# Mutating a minibinder against a CopY family transcriptional repressor

The target, from a Bacteroidales CopY family repressor: MELTKAEEQILHYLWKLEEATVQDILSCMDDAGKPSRTTVSTIIRILENKGAVSHKPGTGRGYIYYPLVKKEEYSRKQLFGFISRYFDNSFSSLASFFAKESNMTAEELDVLLEETRRKLKNEKGKE

The starting binder, 63 residues long: MSKKIFKKLKKLFRKYVKKGNKKSKIKAALFYLLLILLADEDDEFKLTDEEEDAGFKAFREFQ

The binder has three helices. Helix 1 lies against target Met104, Glu108 and their neighbors. Helix 2 covers a hydrophobic surface that includes target Leu79, Phe82, Phe87, Phe97 and Phe98. Helix 3 meets a more polar region around target Lys5, Glu8, His12 and Lys16.

All structures and outcomes here come from prediction, and none is measured. Each round is compared with the current lead, initially the starting binder.

## Round 1: lysine in place of Tyr16

Lysine in place of binder Tyr16 is computed to be neutral. The tyrosine hydrogen-bonds to target Glu101, and the lysine forms a salt bridge with the same carboxylate. One polar link probably substitutes for the other. The tyrosine stays.

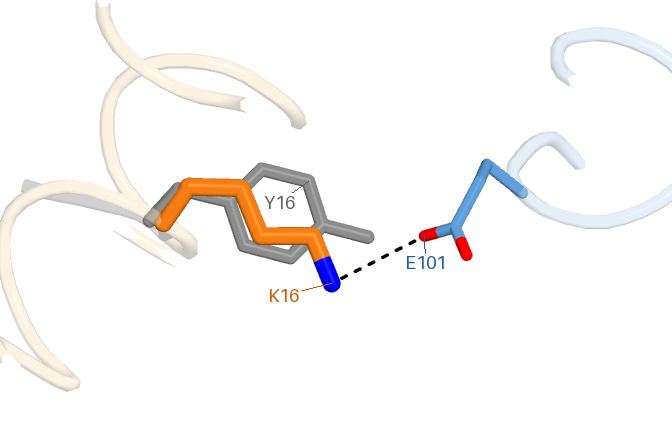
Lysine (orange) in place of binder Tyr16 (gray), with target Glu101 (blue). Each close-up shows one of several predicted models, with close polar atoms joined by dashes; the text goes by what most predictions agree on, which may be fewer bonds.

## Round 2: isoleucine in place of Lys27

With isoleucine in place of Lys27 in binder helix 2, the modelled interface holds level. Both side chains rest against target Phe97, but only lysine pairs with target Glu101. That salt bridge appears to add little, perhaps because water competes for both charges. The mutation is not kept.

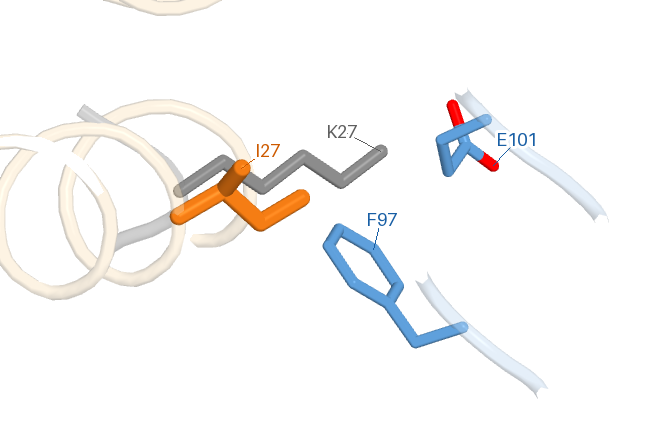
Isoleucine in place of binder Lys27, with target Phe97 and Glu101.

## Round 3: mutations at Ile5, Asp49, Glu52 and Gln63

The binder receives histidine in place of Ile5, asparagine in place of Asp49, glutamine in place of Glu52 and arginine in place of Gln63. The set is disfavored by the calculation and dropped.

In the current lead, Ile5 nestles among target Met104, Glu108, Val111 and Leu112. Binder Asp49 touches target Lys16, binder Glu52 pairs with target Lys71, and binder Gln63 hydrogen-bonds to target Glu8. The mutant cannot be placed reliably on the target, so its contacts are unknown. Losing a hydrophobic anchor or a salt bridge could matter, but no single cause is isolated.

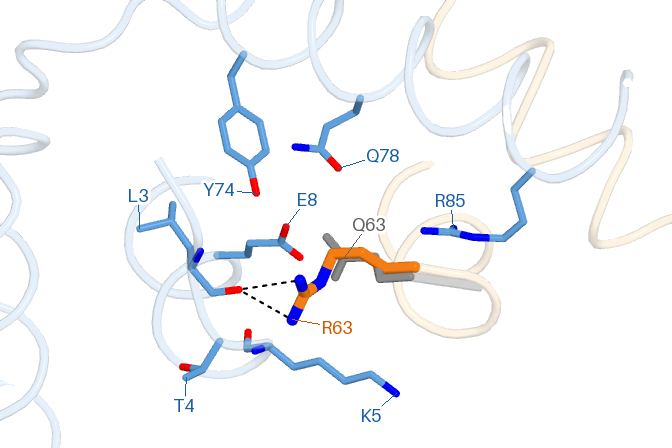
Arginine in place of binder Gln63, with target residues including Leu3, Lys5 and Glu8.

## Round 4: glutamine in place of Asp53

The calculation is indifferent to glutamine in place of Asp53 in binder helix 3. The aspartate has a hydrogen bond to target His12 and a salt bridge to target Lys16, whereas glutamine only grazes target Tyr13. Those polar links seem dispensable, though the current lead retains them.

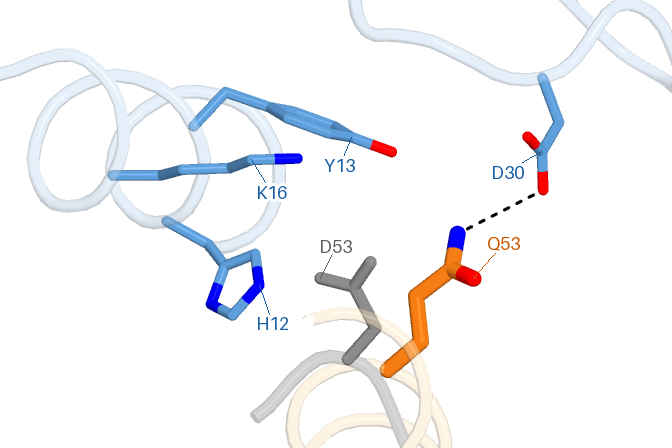
Glutamine in place of binder Asp53, with target His12, Tyr13 and Lys16.

## Round 5: glutamine in place of Leu33

Glutamine in place of Leu33 in binder helix 2 is favored by the calculation and enters the current lead. The leucine lies against target Ser75, Gln78, Leu79 and Phe82, and hydrogen-bonds to the serine through its backbone. Glutamine keeps the first two contacts and bonds to the serine through its side chain.

An amide may suit this spot because it borders both polar and hydrophobic surface. Contacts also shift elsewhere, with binder Phe62 reaching target Tyr86, so the gain need not be purely local.

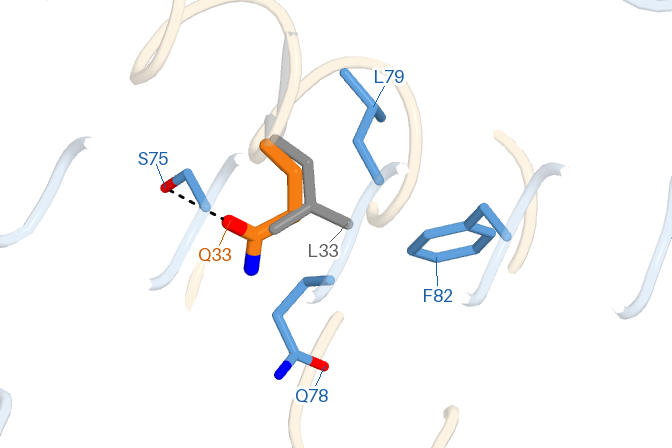
Glutamine in place of binder Leu33, with target Ser75, Gln78, Leu79 and Phe82.

## Round 6: mutations at Leu12, Leu37 and Arg60

The binder takes serine in place of Leu12, valine in place of Leu37 and glutamine in place of Arg60. The modelled interface improves, and all three are carried forward.

Where binder Leu12 simply leans on target Glu101 and Ser102, serine hydrogen-bonds to the backbone of the first and also to the second. Binder Val37 keeps the leucine's contacts with target Arg76 and Lys119, and trades target Leu120 for Ser75 and Leu79. Binder Gln60 retains a backbone hydrogen bond to target Lys5, adding bonds to that residue's backbone and to target Glu8. Shorter side chains may fit these surfaces more closely, but the credit belongs to the set.

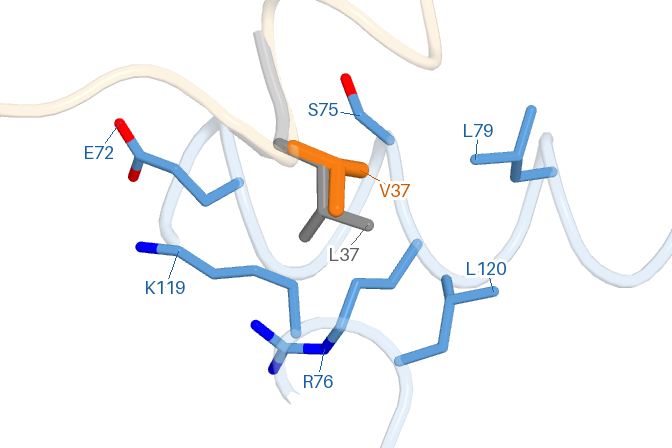
Valine in place of binder Leu37, with target Ser75, Arg76, Leu79, Lys119 and Leu120.

## Round 7: mutations at Leu30, Leu34, Phe62 and Gln63

This binder has phenylalanine in place of Leu30, isoleucine in place of Leu34, valine in place of Phe62 and arginine in place of Gln63. The combination is computed to be neutral and is set aside.

The larger binder Phe30 adds target Leu79 and Leu94 to its aromatic neighbors, and binder Arg63 makes a salt bridge with target Glu8. However, binder Ile34 loses target Thr116, and binder Val62 scarcely reaches target Phe82 and Tyr86. Gains and losses may cancel.

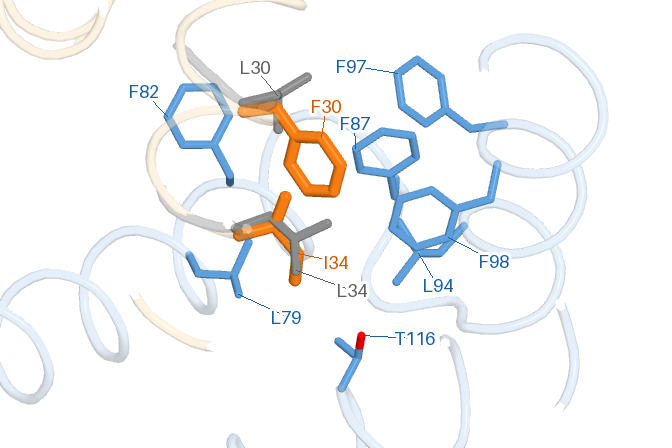
Phenylalanine and isoleucine in place of binder Leu30 and Leu34, with target Leu79, Phe82, Leu94, Phe98 and Thr116.

## Round 8: threonine in place of Ile36

With threonine in place of Ile36 in binder helix 2, the modelled interface deteriorates. Isoleucine spans target Lys71, Glu72 and Ser75, while threonine misses the glutamate. Binder Leu34 and Phe59 also lose target Thr116 and Phe82, respectively. Charged residues have hydrocarbon stems, and isoleucine probably covers these better than a smaller, polar residue does. Ile36 stays.

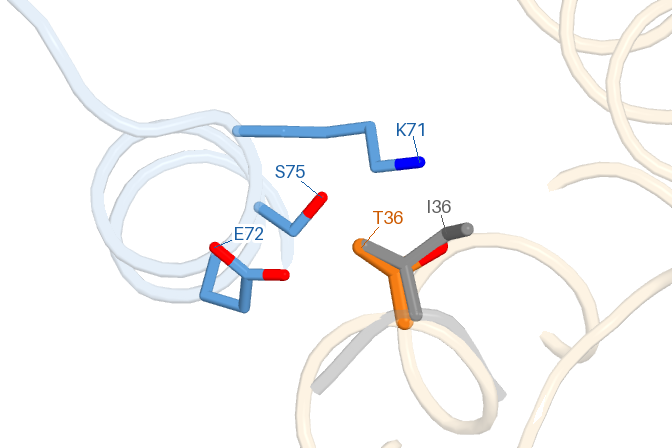
Threonine in place of binder Ile36, with target Lys71, Glu72 and Ser75.

## Round 9: mutations at Leu30, Asp43, Phe59 and Phe62

The binder now carries methionine in place of Leu30, glutamate in place of Asp43, tyrosine in place of Phe59 and alanine in place of Phe62. Together they are computed to be favorable, giving a new current lead.

Flexible Met30 keeps the leucine's contacts with target Phe82, Phe87, Phe97 and Phe98 and adds target Tyr86. Binder Phe59 lies against target Gln78 and Phe82; tyrosine leaves the latter and hydrogen-bonds to target Glu8 and Gln78. Binder Ala62 gives up contact with target Phe82 and Tyr86, and loop position 43 has no lasting partner before or after. The methionine and tyrosine are plausible contributors, though neither is tested alone.

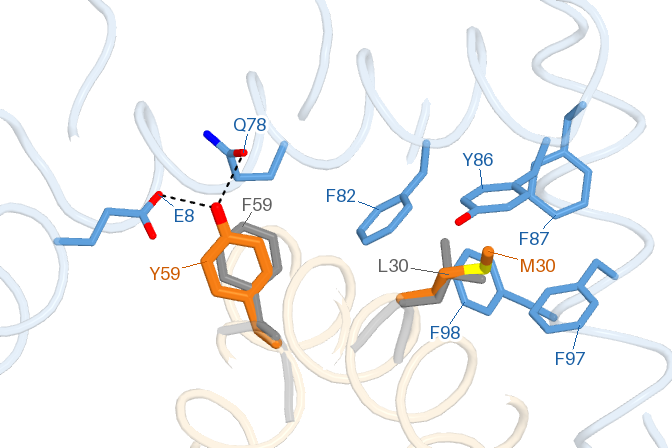
Methionine and tyrosine in place of binder Leu30 and Phe59, with target Glu8, Gln78, Tyr86 and nearby phenylalanines.

## Round 10: glutamate in place of Lys4

Glutamate in place of Lys4 in binder helix 1 is neither favored nor disfavored by the calculation. The salt bridge with target Glu108 gives way to a glancing contact. Tolerance of a reversed charge suggests that this pair matters little. The current lead is unchanged.

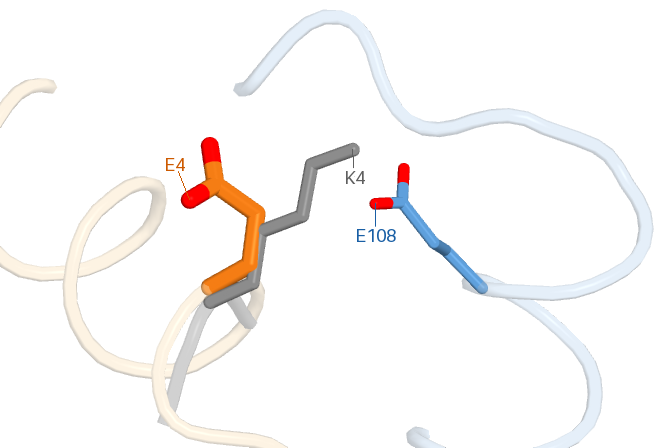
Glutamate in place of binder Lys4, with target Glu108.

## Round 11: mutations at Met1, Lys15, Ile36 and Tyr59

The binder receives isoleucine in place of Met1, arginine in place of Lys15, glutamate in place of Ile36 and asparagine in place of Tyr59. This set is computed to be unfavorable and is discarded.

Binder Ile1 still touches target Glu115, and binder Arg15 gains a hydrogen bond to the backbone of target Glu101, although binder Lys27 loses its salt bridge there. Binder Glu36 keeps only target Lys71, losing Glu72 and Ser75. The short binder Asn59 forfeits the tyrosine's hydrogen bonds to target Glu8 and Gln78. These last two mutations are the likelier causes, and round 8 supports suspicion of position 36.

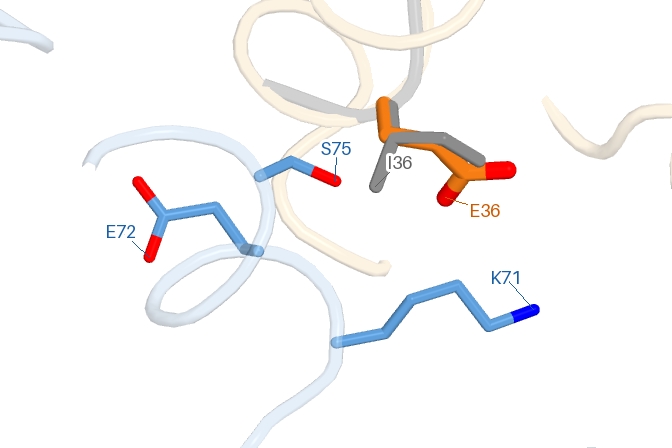
Glutamate in place of binder Ile36, with target Lys71, Glu72 and Ser75.

## Round 12: mutations at Ile5, Ser12 and Lys27

With valine in place of Ile5, threonine in place of Ser12 and tyrosine in place of Lys27, the binder's modelled interface fares about the same. None is kept.

Valine holds the isoleucine's contacts with target Met104, Glu108 and Val111 and adds Leu112. Threonine preserves the hydrogen bond to target Ser102 but loses the one to the backbone of target Glu101. Tyrosine rests on target Phe97 without the lysine's salt bridge. Each seems to preserve enough of its predecessor's role.

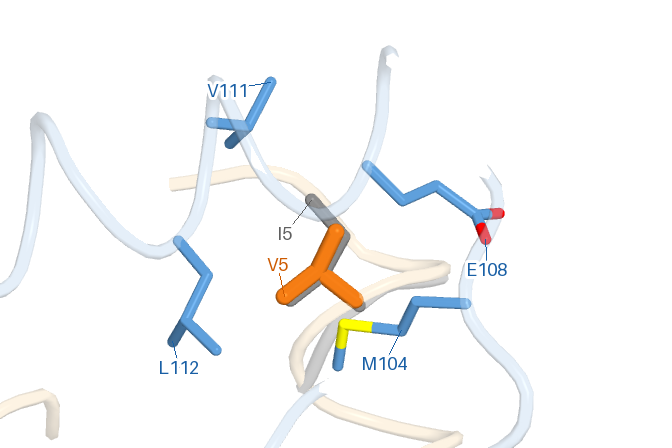
Valine in place of binder Ile5, with target Met104, Glu108, Val111 and Leu112.

## Round 13: leucine in place of Ile26

Leucine in place of Ile26 in binder helix 2 is favored by the calculation and joins the current lead. Both isomers sit against target Tyr86, so the contacts do not explain the gain. Leucine's greater preference for helices is one possible reason.

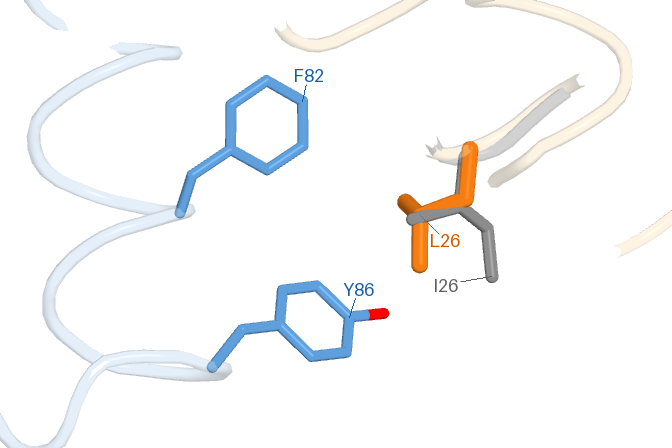
Leucine in place of binder Ile26, with target Phe82 and Tyr86.

## Round 14: threonine in place of Lys4

Threonine in place of binder Lys4 is computed to make little difference and is not adopted. It only brushes target Glu108, the lysine's salt-bridge partner. As in round 10, that bridge appears optional.

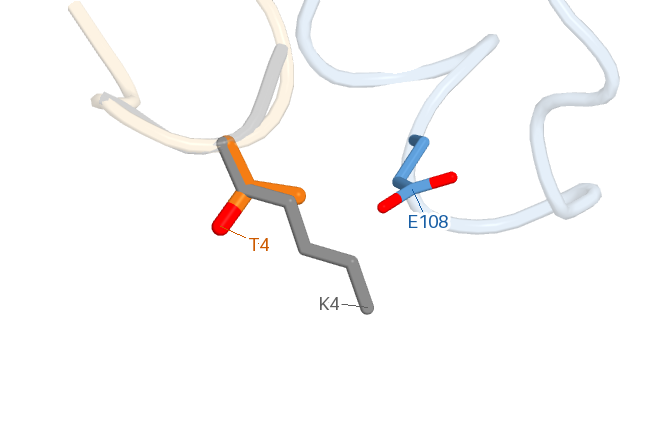
Threonine in place of binder Lys4, with target Glu108.

## Round 15: alanine in place of Ser12

The modelled interface holds steady with alanine in place of binder Ser12. Alanine touches target Ser102 but makes neither of the serine's hydrogen bonds. Serine stays, yet this result suggests that those bonds are not what drives the gain in round 6.

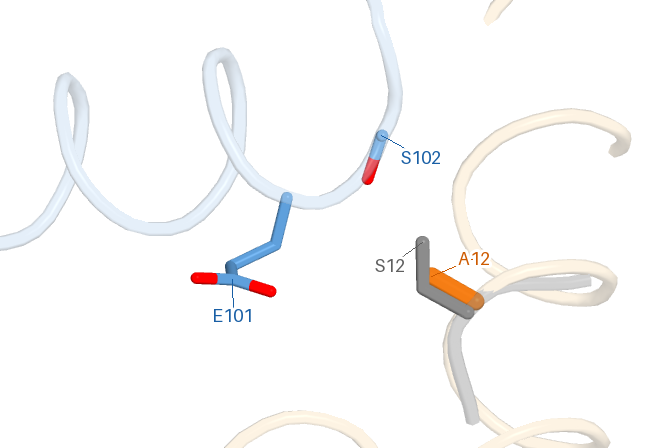
Alanine in place of binder Ser12, with target Glu101 and Ser102.

## Round 16: isoleucine in place of Lys27

Isoleucine in place of binder Lys27, now on a different background, is again computed to be neutral and is left out. It keeps target Phe97 and loses the bridge to target Glu101, while binder Met30 and Phe31 slip off that phenylalanine. Contact with the ring, shared by every residue tried at position 27, may matter more than charge.

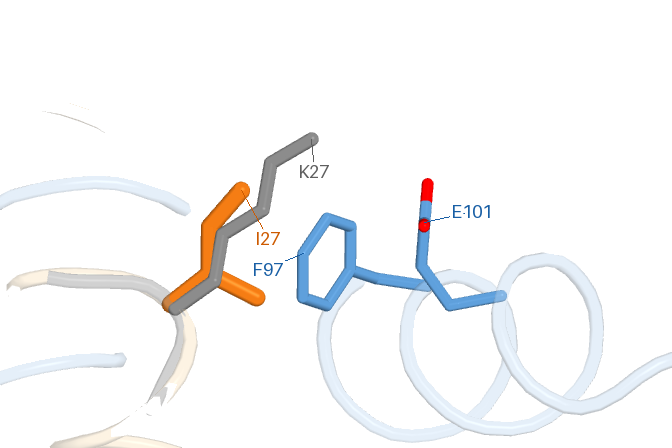
Isoleucine in place of binder Lys27, with target Phe97 and Glu101.

## The resulting design

The best design emerges from round 13 and also carries the mutations of rounds 5, 6 and 9. It is favored over the start by a large margin, and its interface is predicted with confidence.

Its sequence: MSKKIFKKLKKSFRKYVKKGNKKSKLKAAMFYQLLIVLADEDEEFKLTDEEEDAGFKAYQEAQ

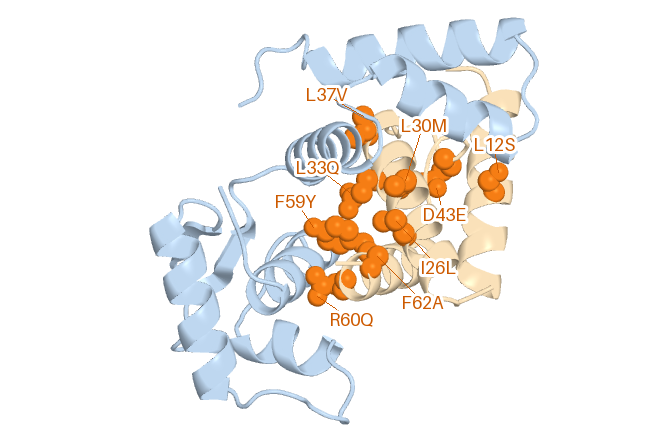
The final complex, with the target pale blue, the binder pale orange and side chains that differ from the start as orange spheres.

## What this target wants from a binder

The predictions favor a hydrophobic face on binder helix 2, with Leu26, Met30, Phe31 and Leu34 covering the target's aromatic cluster and Val37 beside target Leu79. At the border they prefer binder Gln33, bonded to target Ser75, and the nonpolar bulk of binder Ile36.

On the flanks, favored designs place an aliphatic residue at binder position 5 against target Met104, a small residue at position 12, and hydrogen-bonding Tyr59 and Gln60 toward target Glu8. Most of this evidence comes from grouped mutations. The salt bridges of binder Lys4, Lys27 and Asp53 each appear dispensable.

The clearest thing to avoid is threonine at binder position 36. Glutamate there, asparagine at 59 and histidine at 5 are also suspect, though each is disfavored only as part of a set.